# Fitting a minibinder to enoyl-CoA hydratase

A surface that mixes greasy side chains with arginines poses a chemical problem: a binder has to shield the hydrocarbon from water without burying charges that have no partner. This site on a bacterial enoyl-CoA hydratase is such a surface, and the binder is a helical protein of 87 residues. Every structure and outcome here is computed, and none has been checked by experiment.

Target sequence: MSPRVGAGPAAPAGVTPDGRAGSTPAARAGTDPDRPRVRYEKRDGVAWVTLDRPEVLNALDGRTHEELAAVWTDVEADPEVRVAVLTGAGDRAFSVGQDLRERVRLTEQGAGPFTIGSRDQPGWPRLTERFDLSKPVIARVNGYALGGGFELVLACDLAIAARNAVFALPEARLGLIPGAGGVFRLARQLPLKTAMGYLLTGRRLSAEQALRFGLVNEVVEPEDLDGCVARWVDDVIRSAPLSVAAIKECVHRSLDMSLEQAFATRYVWEERRMRSQDAVEGPRAFLEKRPPVWSGR

Starting binder: MKLKPLSEEEFEKVANKLEELVKIADGSEEDIKEVREIVEEYRGDGLIFALFKIVDKMIKSDDPEVFSIVALGLLNYIIKKYEEENK

Predicted structure:
């Protein structure tokens, strides 16, 4: 059965809800193959992308990754989508990372050790390796962002966090490393010794520390999180969509270049932007003292 | 190939490993006591049952970070045991 885009809400004897896997670890215990893992709703130019397994702290299973990949493909393709917001359902976690119960079953089936990247895994390309997504993604960090969950936050373009959010990449404490880009992105988004400190020790990073180090754009109380995200969304949407795409491409592609190379490079979205109707509309609306009407062309 | 049931000696090694993982996770003495309780329940079952119980504890905990680290450490231990048994 082909993966499908996650639709919005769309929608005894001492055995635990997960089927007490110790006596007979069954793939079907706690499994709901028809239940969407991702809630995906589009409204007013915004794609709301919700990791929707709050009963397991939004752990990322293979089906979640497949559904997310379809979502990002649709976000890029849909001209009505201006910005995406990625969040976790509930009030406890953004995501605690890989679904460890699923992962041990894969090991039973012959899956090898943890590796860097996800090329041969469900849902390729994942957000962490989706380098041609032109639209901005805002992380709404509603709680714990651990391991692969934190790596998803690092892959977003902006992040707004609730004060109760906690970030950690603890892999080094366990003889592993963050395999979905944490080693690469944390070092790019924090001062080097700060990033190395968190990567080498696995210690937790609070929302307040994340704000202080510039890892997140704003920290608010949990009850204010939706309002804060809405303001950031509105600010992004007021900008011309092709300008936003061009800025995202220029920034991300140039970070590994010298400035001389960066100025010499051709950027697909900047070429589209400079030839667009919106490049005329912006100055015209300003001179006419009216709000611009962006066509995206 | 699946993991084999543990001998009593191997069972004690798993209990010690889980307590070590709590210490690696900077867990409290109360966390160690909870791990001991899980070890006692697990006596007749294998490492995968222990992992599922630790994940259950992570999910129910007010602060899931400690048990998320313990669970990931146990999973890595299980992966290594599978590699050893398949040699």
């Amino acid at each position: 059965m082909s993966p499908r885009v996650g639709a919005g809400p769309a929608a005894p004897a001492g055995v635990t809800p997960d089927g007490r896997a110790g006596s007979t670890p069954a793939a079907r215990a706690g499994t709901d193959p028809d239940r969407p893992r991702v809630r995906y709703e589009k409204r007013d130019g915004v794609a709301w992308v919700t990791l929707d397994r709050p009963e397991v702290l939004n752990a990322l299973d293979g089906r979640t990754h497949e559904e997310l990949a379809a979502v990002w493909t649709d976000v890029e393709a849909d001209p009505e989508v201006r910005v995406a917001v990625l969040t976790g359902a509930g009030d406890r976690a953004f995501s605690v990372g890989q679904d460890l119960r699923e992962r041990v079953r894969l090991t039973e089936q012959g899956a090898g050790p943890f590796t860097i990247g996800s090329r041969d895994q469900p849902g390729w390309p994942r957000l962490t390796e989706r380098f041609d997504l032109s639209k901005p993604v805002i992380a709404r960090v509603n709680g714990y962002a651990l391991g692969g969950g934190f790596e998803l936050v690092l892959a977003c373009d902006l992040a707004i966090a609730a004060r109760n959010a906690v970030f950690a990449l603890p892999e080094a404490r366990l003889g592993l490393i963050p395999g979905a880009g944490g080693v690469f992105r944390l070092a790019r988004q924090l001062p080097l010794k700060t990033a190395m400190g968190y990567l080498l020790t696995g210690r937790r990073l609070s929302a307040e520390q994340a704000l202080r180090f510039g890892l997140v754009n704003e920290v608010v109380e949990p009850e204010d999180l939706d309002g804060c995200v809405a303001r950031w969304v509105d600010d992004v949407i007021r900008s011309a969509p092709l300008s936003v795409a061009a800025i995202k491409e220029c920034v991300h592609r140039s970070l590994d270049m010298s400035l001389e190379q960066a100025f010499a490079t051709r950027y697909v979205w900047e070429e589209r932007r400079m030839r667009s109707q919106d490049a005329v509309e912006g100055p015209r609306a300003f001179l006419e003292k009216r709000p611009p009407v962006w066509s995206g062309r | 190939m699946k993991l084999k049931p543990l001998s009593e000696e191997e069972f004690e090694k798993v209990a010690n490993k889980l307590e070590e993982l709590v210490k690696i996770a900077d867990g409290s003495e109360e966390d160690i006591k909870e791990v001991r309780e899980i070890v006692e329940e697990y006596r007749g079952d294998g490492l995968i049952f222990a992992l599922f119980k630790i994940v259950d504890k992570m999910i129910k905990s007010d602060d899931p970070e400690v048990f998320s680290i313990v669970a990931l450490g146990l999973l890595n231990y299980i992966i290594k045991k599978y590699e050893e048994e398949n040699k």

Each trial applies mutations chosen by a script to the best binder so far, called the template.

## 1. Ile24 to Asp and Asp63 to Tyr

Q: Do Ile24 to Asp and Asp63 to Tyr leave affinity intact?

A: No, predicted affinity drops sharply. In the template, Ile24 rests against target Arg173 and makes a backbone hydrogen bond to it, while Asp63 hydrogen-bonds to target Tyr144 and forms a salt bridge with target Arg204. Tyrosine cannot supply that charge, but the variant has no reliable modelled placement, so the cause is uncertain.

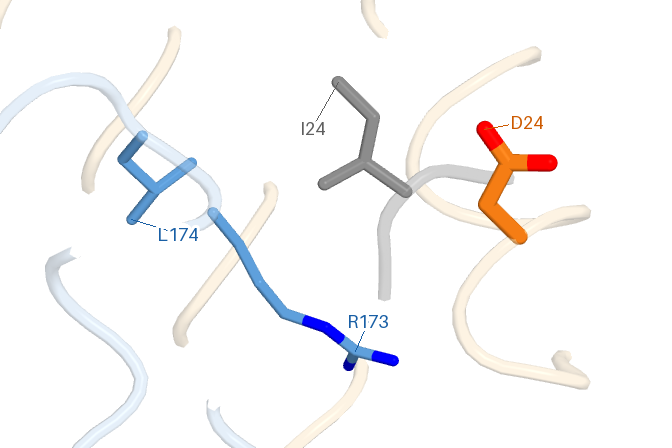
Ile24 to Asp, laid onto the template's pose near target Arg173 and Leu174, with the old side chain gray, the new one orange and target residues blue. Here and below, any dashes link polar atoms that lie close in one sampled model; some don't hold up in repeat predictions, and the text doesn't count them.

## 2. Ser68 to Tyr

Q: Would dropping Ser68 to Tyr from the panel mean missing a better binder?

A: Yes, it is predicted to bind better, and it becomes the template. Serine only grazes target Leu100 and Leu146, whereas tyrosine packs against target Leu146 and Pro170. The ring probably covers nonpolar surface that serine is too short to reach.

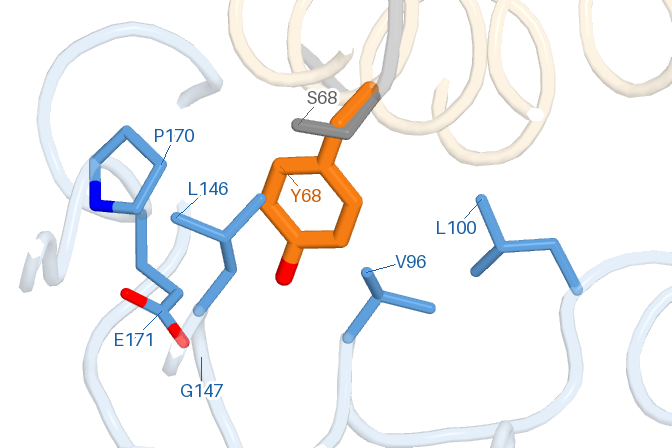
Ser68 to Tyr beside target Leu100, Leu146 and Pro170.

## 3. Glu65 to Gln

Q: Does Glu65 to Gln leave binding unchanged?

A: No, predicted binding goes down. Both side chains lie against target Leu146 and Arg204, but the salt bridge to that arginine becomes a hydrogen bond. Giving up the charge with no new packing at this position likely explains the loss, even though binder Tyr68 picks up target Leu100.

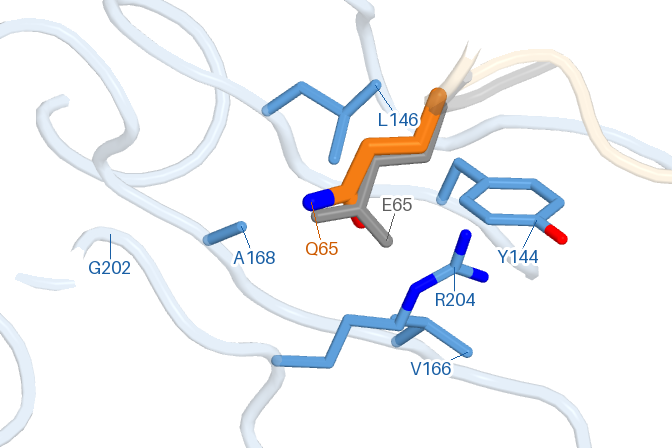
Glu65 to Gln near target Leu146 and Arg204.

## 4. Leu72 to Val

Q: Does Leu72 to Val leave affinity intact?

A: No, computed affinity falls steeply. Leucine touches target Leu100, Phe114, Leu174 and Leu176. The shorter valine keeps only Leu100 and Leu174 of these, presumably leaving the greasy patch underfilled. Contacts also shift elsewhere, with binder Ile48 losing target Val104 and Glu108.

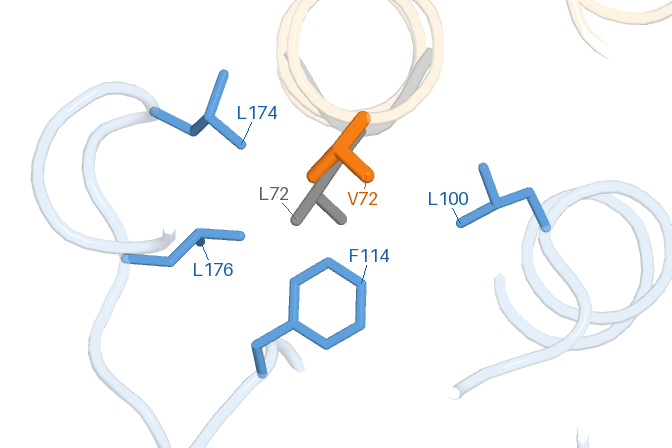
Leu72 to Val among target Leu100, Phe114, Leu174 and Leu176.

## 5. Positions 25, 59, 78 and 79

Q: Would skipping the combination of Ala25 to Glu, Ile59 to Val, Ile78 to Tyr and Ile79 to Asn mean missing a better binder?

A: No, predicted binding declines greatly. New polar links do form: Glu25 to target Arg173, Tyr78 to target Glu108 and Asn79 to target Thr107. Val59 keeps its hold on target Val56 and Arg92. However, position 79 loses target Phe114, a plausible cost that this combination cannot isolate.

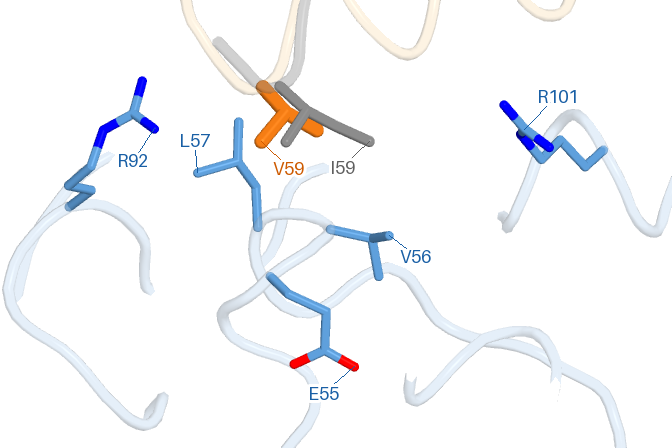
Ile59 to Val near target Glu55, Val56 and Arg92.

## 6. Lys17 to Tyr and Phe52 to Asn

Q: Do Lys17 to Tyr and Phe52 to Asn leave binding unchanged?

A: No, predicted binding goes up, and both join the template. Phe52 lies against target Arg101 and Arg105, while the smaller, polar Asn52 keeps only the former and adds a backbone hydrogen bond to it. Position 17 has no lasting target contact before or after, but an indirect contribution remains possible.

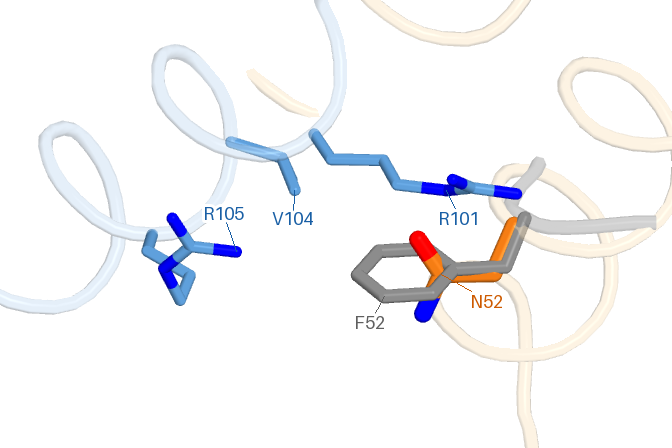
Phe52 to Asn beside target Arg101, Val104 and Arg105.

## 7. Leu51 to Met and Asn52 to Leu

Q: Do Leu51 to Met and Asn52 to Leu leave affinity intact?

A: Yes, predicted affinity is about the same, and the template stays. The flexible Met51 keeps target Val104 and also reaches target Leu100. Leu52 still touches target Arg101, without the hydrogen bond, and some packing disappears elsewhere. Gains and losses may cancel.

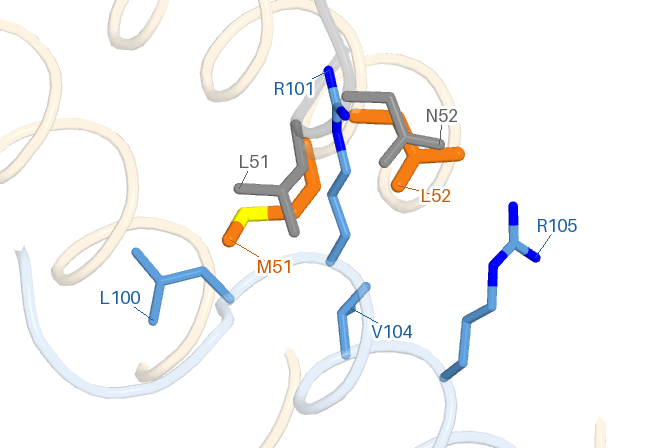
Leu51 to Met and Asn52 to Leu near target Leu100, Arg101 and Val104.

## 8. Asp56 to Ser and Ile79 to Ala

Q: Would discarding Asp56 to Ser with Ile79 to Ala cost us a better binder?

A: No, modelled binding is far weaker. At binder position 56, a salt bridge to target Arg101 becomes a hydrogen bond. Ile79 covers target Thr107, Pro113 and Phe114, whereas alanine merely brushes the threonine. The lost charge, the lost bulk or both could be responsible.

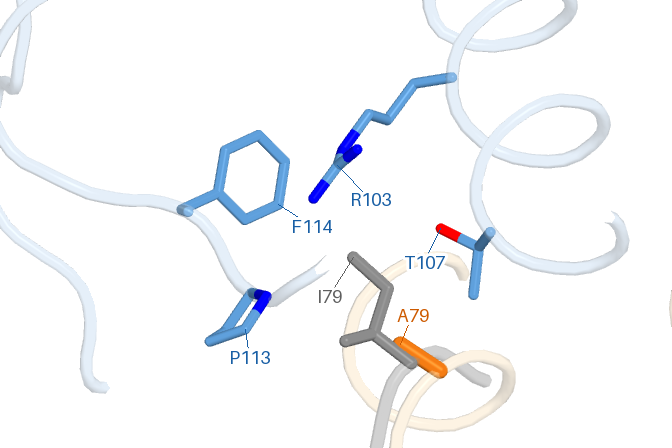
Ile79 to Ala facing target Thr107, Pro113 and Phe114.

## 9. Leu72 to Val on the current template

Q: With Tyr17 and Asn52 now in the binder, does Leu72 to Val leave binding unchanged?

A: No, predicted binding goes down. Valine touches target Leu100 and Leu174 but again gives up target Phe114 and Leu176. The same loss on two templates suggests that reach matters here as well as hydrophobicity.

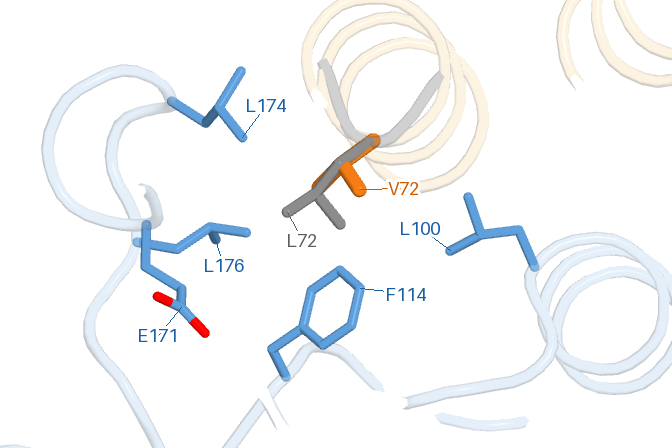
Leu72 to Val near target Phe114, Leu174 and Leu176.

## 10. Ala25 to Leu and Ile48 to Leu

Q: Does affinity survive Ala25 to Leu and Ile48 to Leu?

A: No, predicted affinity drops heavily. Ala25 skims target Arg173, and Leu25 finds no stable partner. Leu48 retains target Val104 but loses target Glu108. Binder Ile24, Ile78 and Ile79 also lose contacts, so these modest changes of shape may alter how the helices sit.

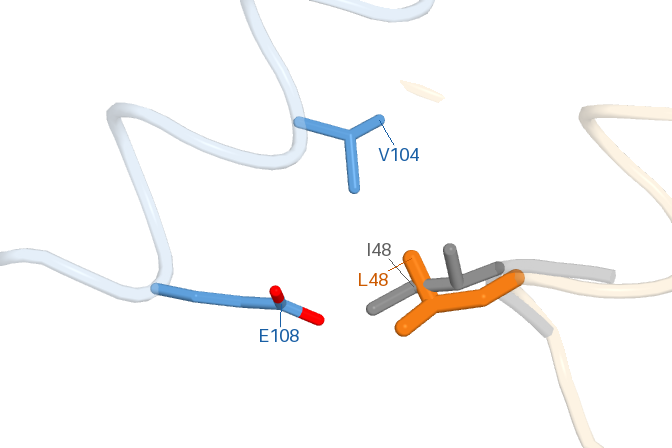
Ile48 to Leu beside target Val104 and Glu108.

## 11. Positions 55, 59, 64 and 65

Q: Would leaving out the set of Val55 to Arg, Ile59 to Leu, Pro64 to Ile and Glu65 to Lys mean missing a better binder?

A: No, predicted binding is much worse, with no dependable pose. In the template, Val55 touches target Arg101 and Glu65 pairs with target Arg204, so positive charges at these positions could be repelled. Replacing Pro64, which sits on target Leu57 and Tyr144, or Ile59, on target Val56, might also contribute.

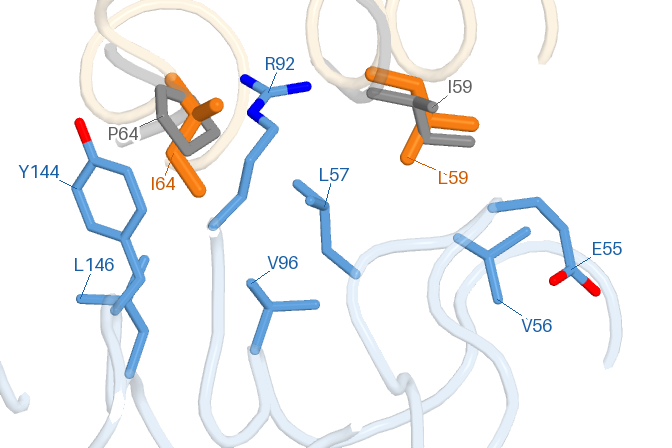
Ile59 to Leu and Pro64 to Ile near target Val56, Leu57, Arg92 and Tyr144.

## 12. Positions 21, 52, 59 and 78

Q: Do Leu21 to Phe, Asn52 to Gln, Ile59 to Val and Ile78 to Ala leave binding unchanged?

A: No, computed binding falls a long way. The original residues touch target Leu174, Arg101, Val56 and Val104, respectively. The mutations add bulk at the first two positions and remove it at the others, but the variant cannot be placed with confidence, so contacts cannot explain the result.

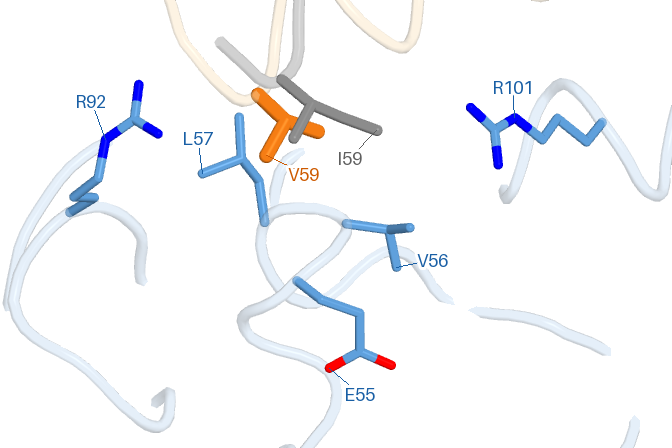
Ile59 to Val beside target Val56, Leu57 and Arg92.

## 13. Positions 51, 59, 79 and 83

Q: Do Leu51 to Phe, Ile59 to Tyr, Ile79 to Lys and Glu83 to Asn leave affinity intact?

A: No, predicted affinity drops. Phe51 gains target Leu100, but Tyr59 loses the backbone hydrogen bond to target Arg92, and Asn83 leaves target Pro113. Lys79 gives up target Pro113 and Phe114 and brings a positive charge close to target Arg103. Repulsion and lost contacts probably outweigh the added packing.

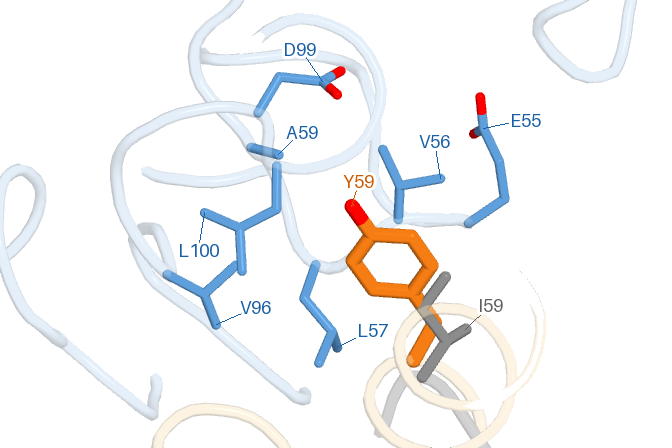
Ile59 to Tyr near target Val56 and Leu57.

## 14. Positions 24, 63, 68 and 75

Q: Would we miss a better binder by passing over Ile24 to Tyr, Asp63 to Glu, Tyr68 to Trp and Leu75 to Phe together?

A: No, predicted binding declines severely. Tyr24 and Trp68 add hydrogen bonds to the target backbone, and Phe75 keeps leucine's partners. Glu63, however, loses aspartate's bonds to target Tyr144 and Arg204 despite having the same charge. Length may matter there, although any of the larger side chains could share the blame.

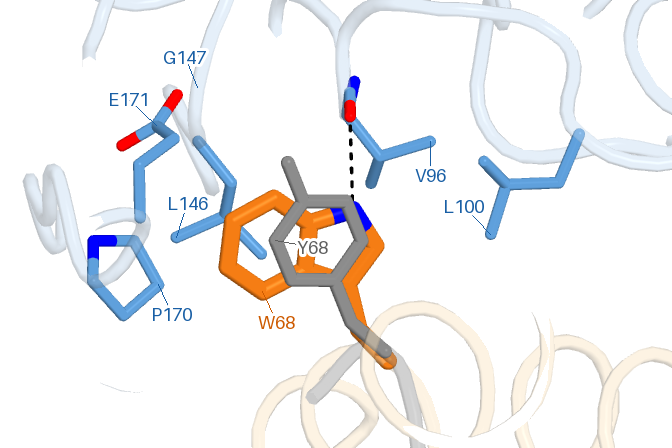
Tyr68 to Trp among target Val96, Leu146, Gly147 and Pro170.

## 15. Glu65 to Leu and Asn76 to Gln

Q: Do Glu65 to Leu and Asn76 to Gln leave binding unchanged?

A: Yes, predicted binding is about the same, so the template stays. Leu65 loses the salt bridge to target Arg204 but still lies against it, and adds target Leu146 and Ala168. Gln76 loses the hydrogen bond to target Leu174's backbone. Comparison with trial 3 suggests that extra packing can offset the missing charge.

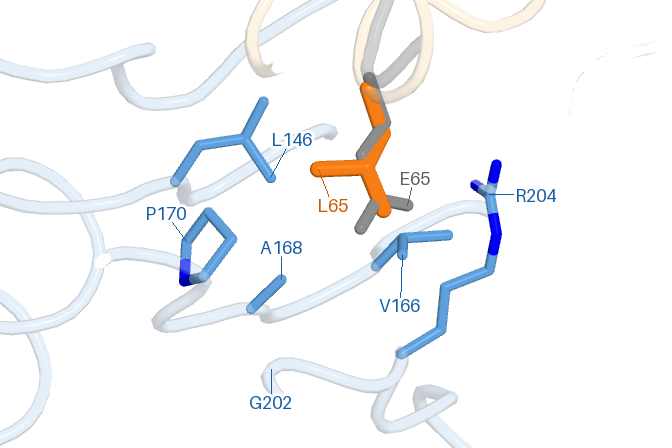
Glu65 to Leu near target Leu146, Ala168 and Arg204.

## 16. Positions 24, 51, 52 and 65

Q: Do Ile24 to Glu, Leu51 to Met, Asn52 to Leu and Glu65 to Tyr leave affinity as it was?

A: No, predicted affinity actually increases, and all four are kept. Tyr65 trades the salt bridge for packing across target Ala168, Arg203 and Arg204, plus a hydrogen bond to target Gly202's backbone. Glu24 stops packing against target Arg173 but keeps its backbone hydrogen bond there. Met51 and Leu52 repeat their contacts from trial 7, where the pair is neutral. That points toward Tyr65 or Glu24 without separating them.

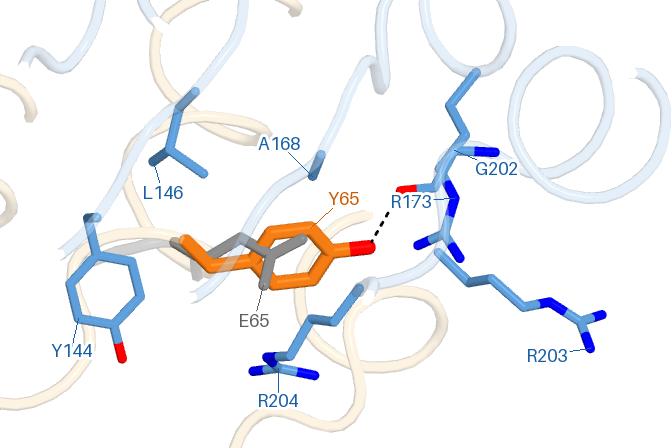
Glu65 to Tyr beside target Ala168, Gly202, Arg203 and Arg204.

## What this target wants

The best design comes from trial 16 and carries Lys17 to Tyr, Ile24 to Glu, Leu51 to Met, Phe52 to Leu, Glu65 to Tyr and Ser68 to Tyr. It is predicted to bind far better than the start, with a confidently modelled interface.

Final binder: MKLKPLSEEEFEKVANYLEELVKEADGSEEDIKEVREIVEEYRGDGLIFAMLKIVDKMIKSDDPYVFYIVALGLLNYIIKKYEEENK

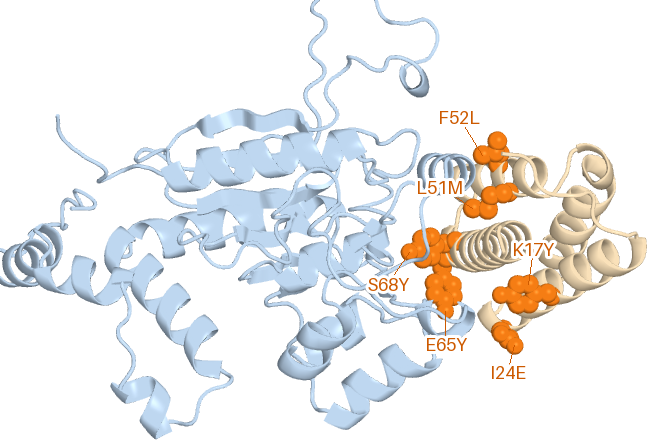
The final complex, with the target pale blue, the binder pale orange and side chains that differ from the start as orange spheres.

The predictions favor a well-filled hydrophobic face on the binder's fourth helix. The clearest evidence supports tyrosine at 68, against target Leu146 and Pro170, and leucine at 72, beside target Leu174. Binder Leu75, Ile78 and Ile79 extend that face over target Val104, Thr107 and Phe114.

Around it, the favored designs keep binder Asp56 paired with target Arg101, Asp63 with target Tyr144 and Arg204, and Ile59 with target Val56 and Arg92, although these positions are only tested in combinations. Binder position 65 appears to need either a negative charge or broader packing, as tyrosine provides, while 52 accommodates asparagine or leucine.

The predictions argue against shortening binder Leu72 or simply neutralizing Glu65. More tentatively, they disfavor small or polar residues at 79 and positive charges facing the target's arginines.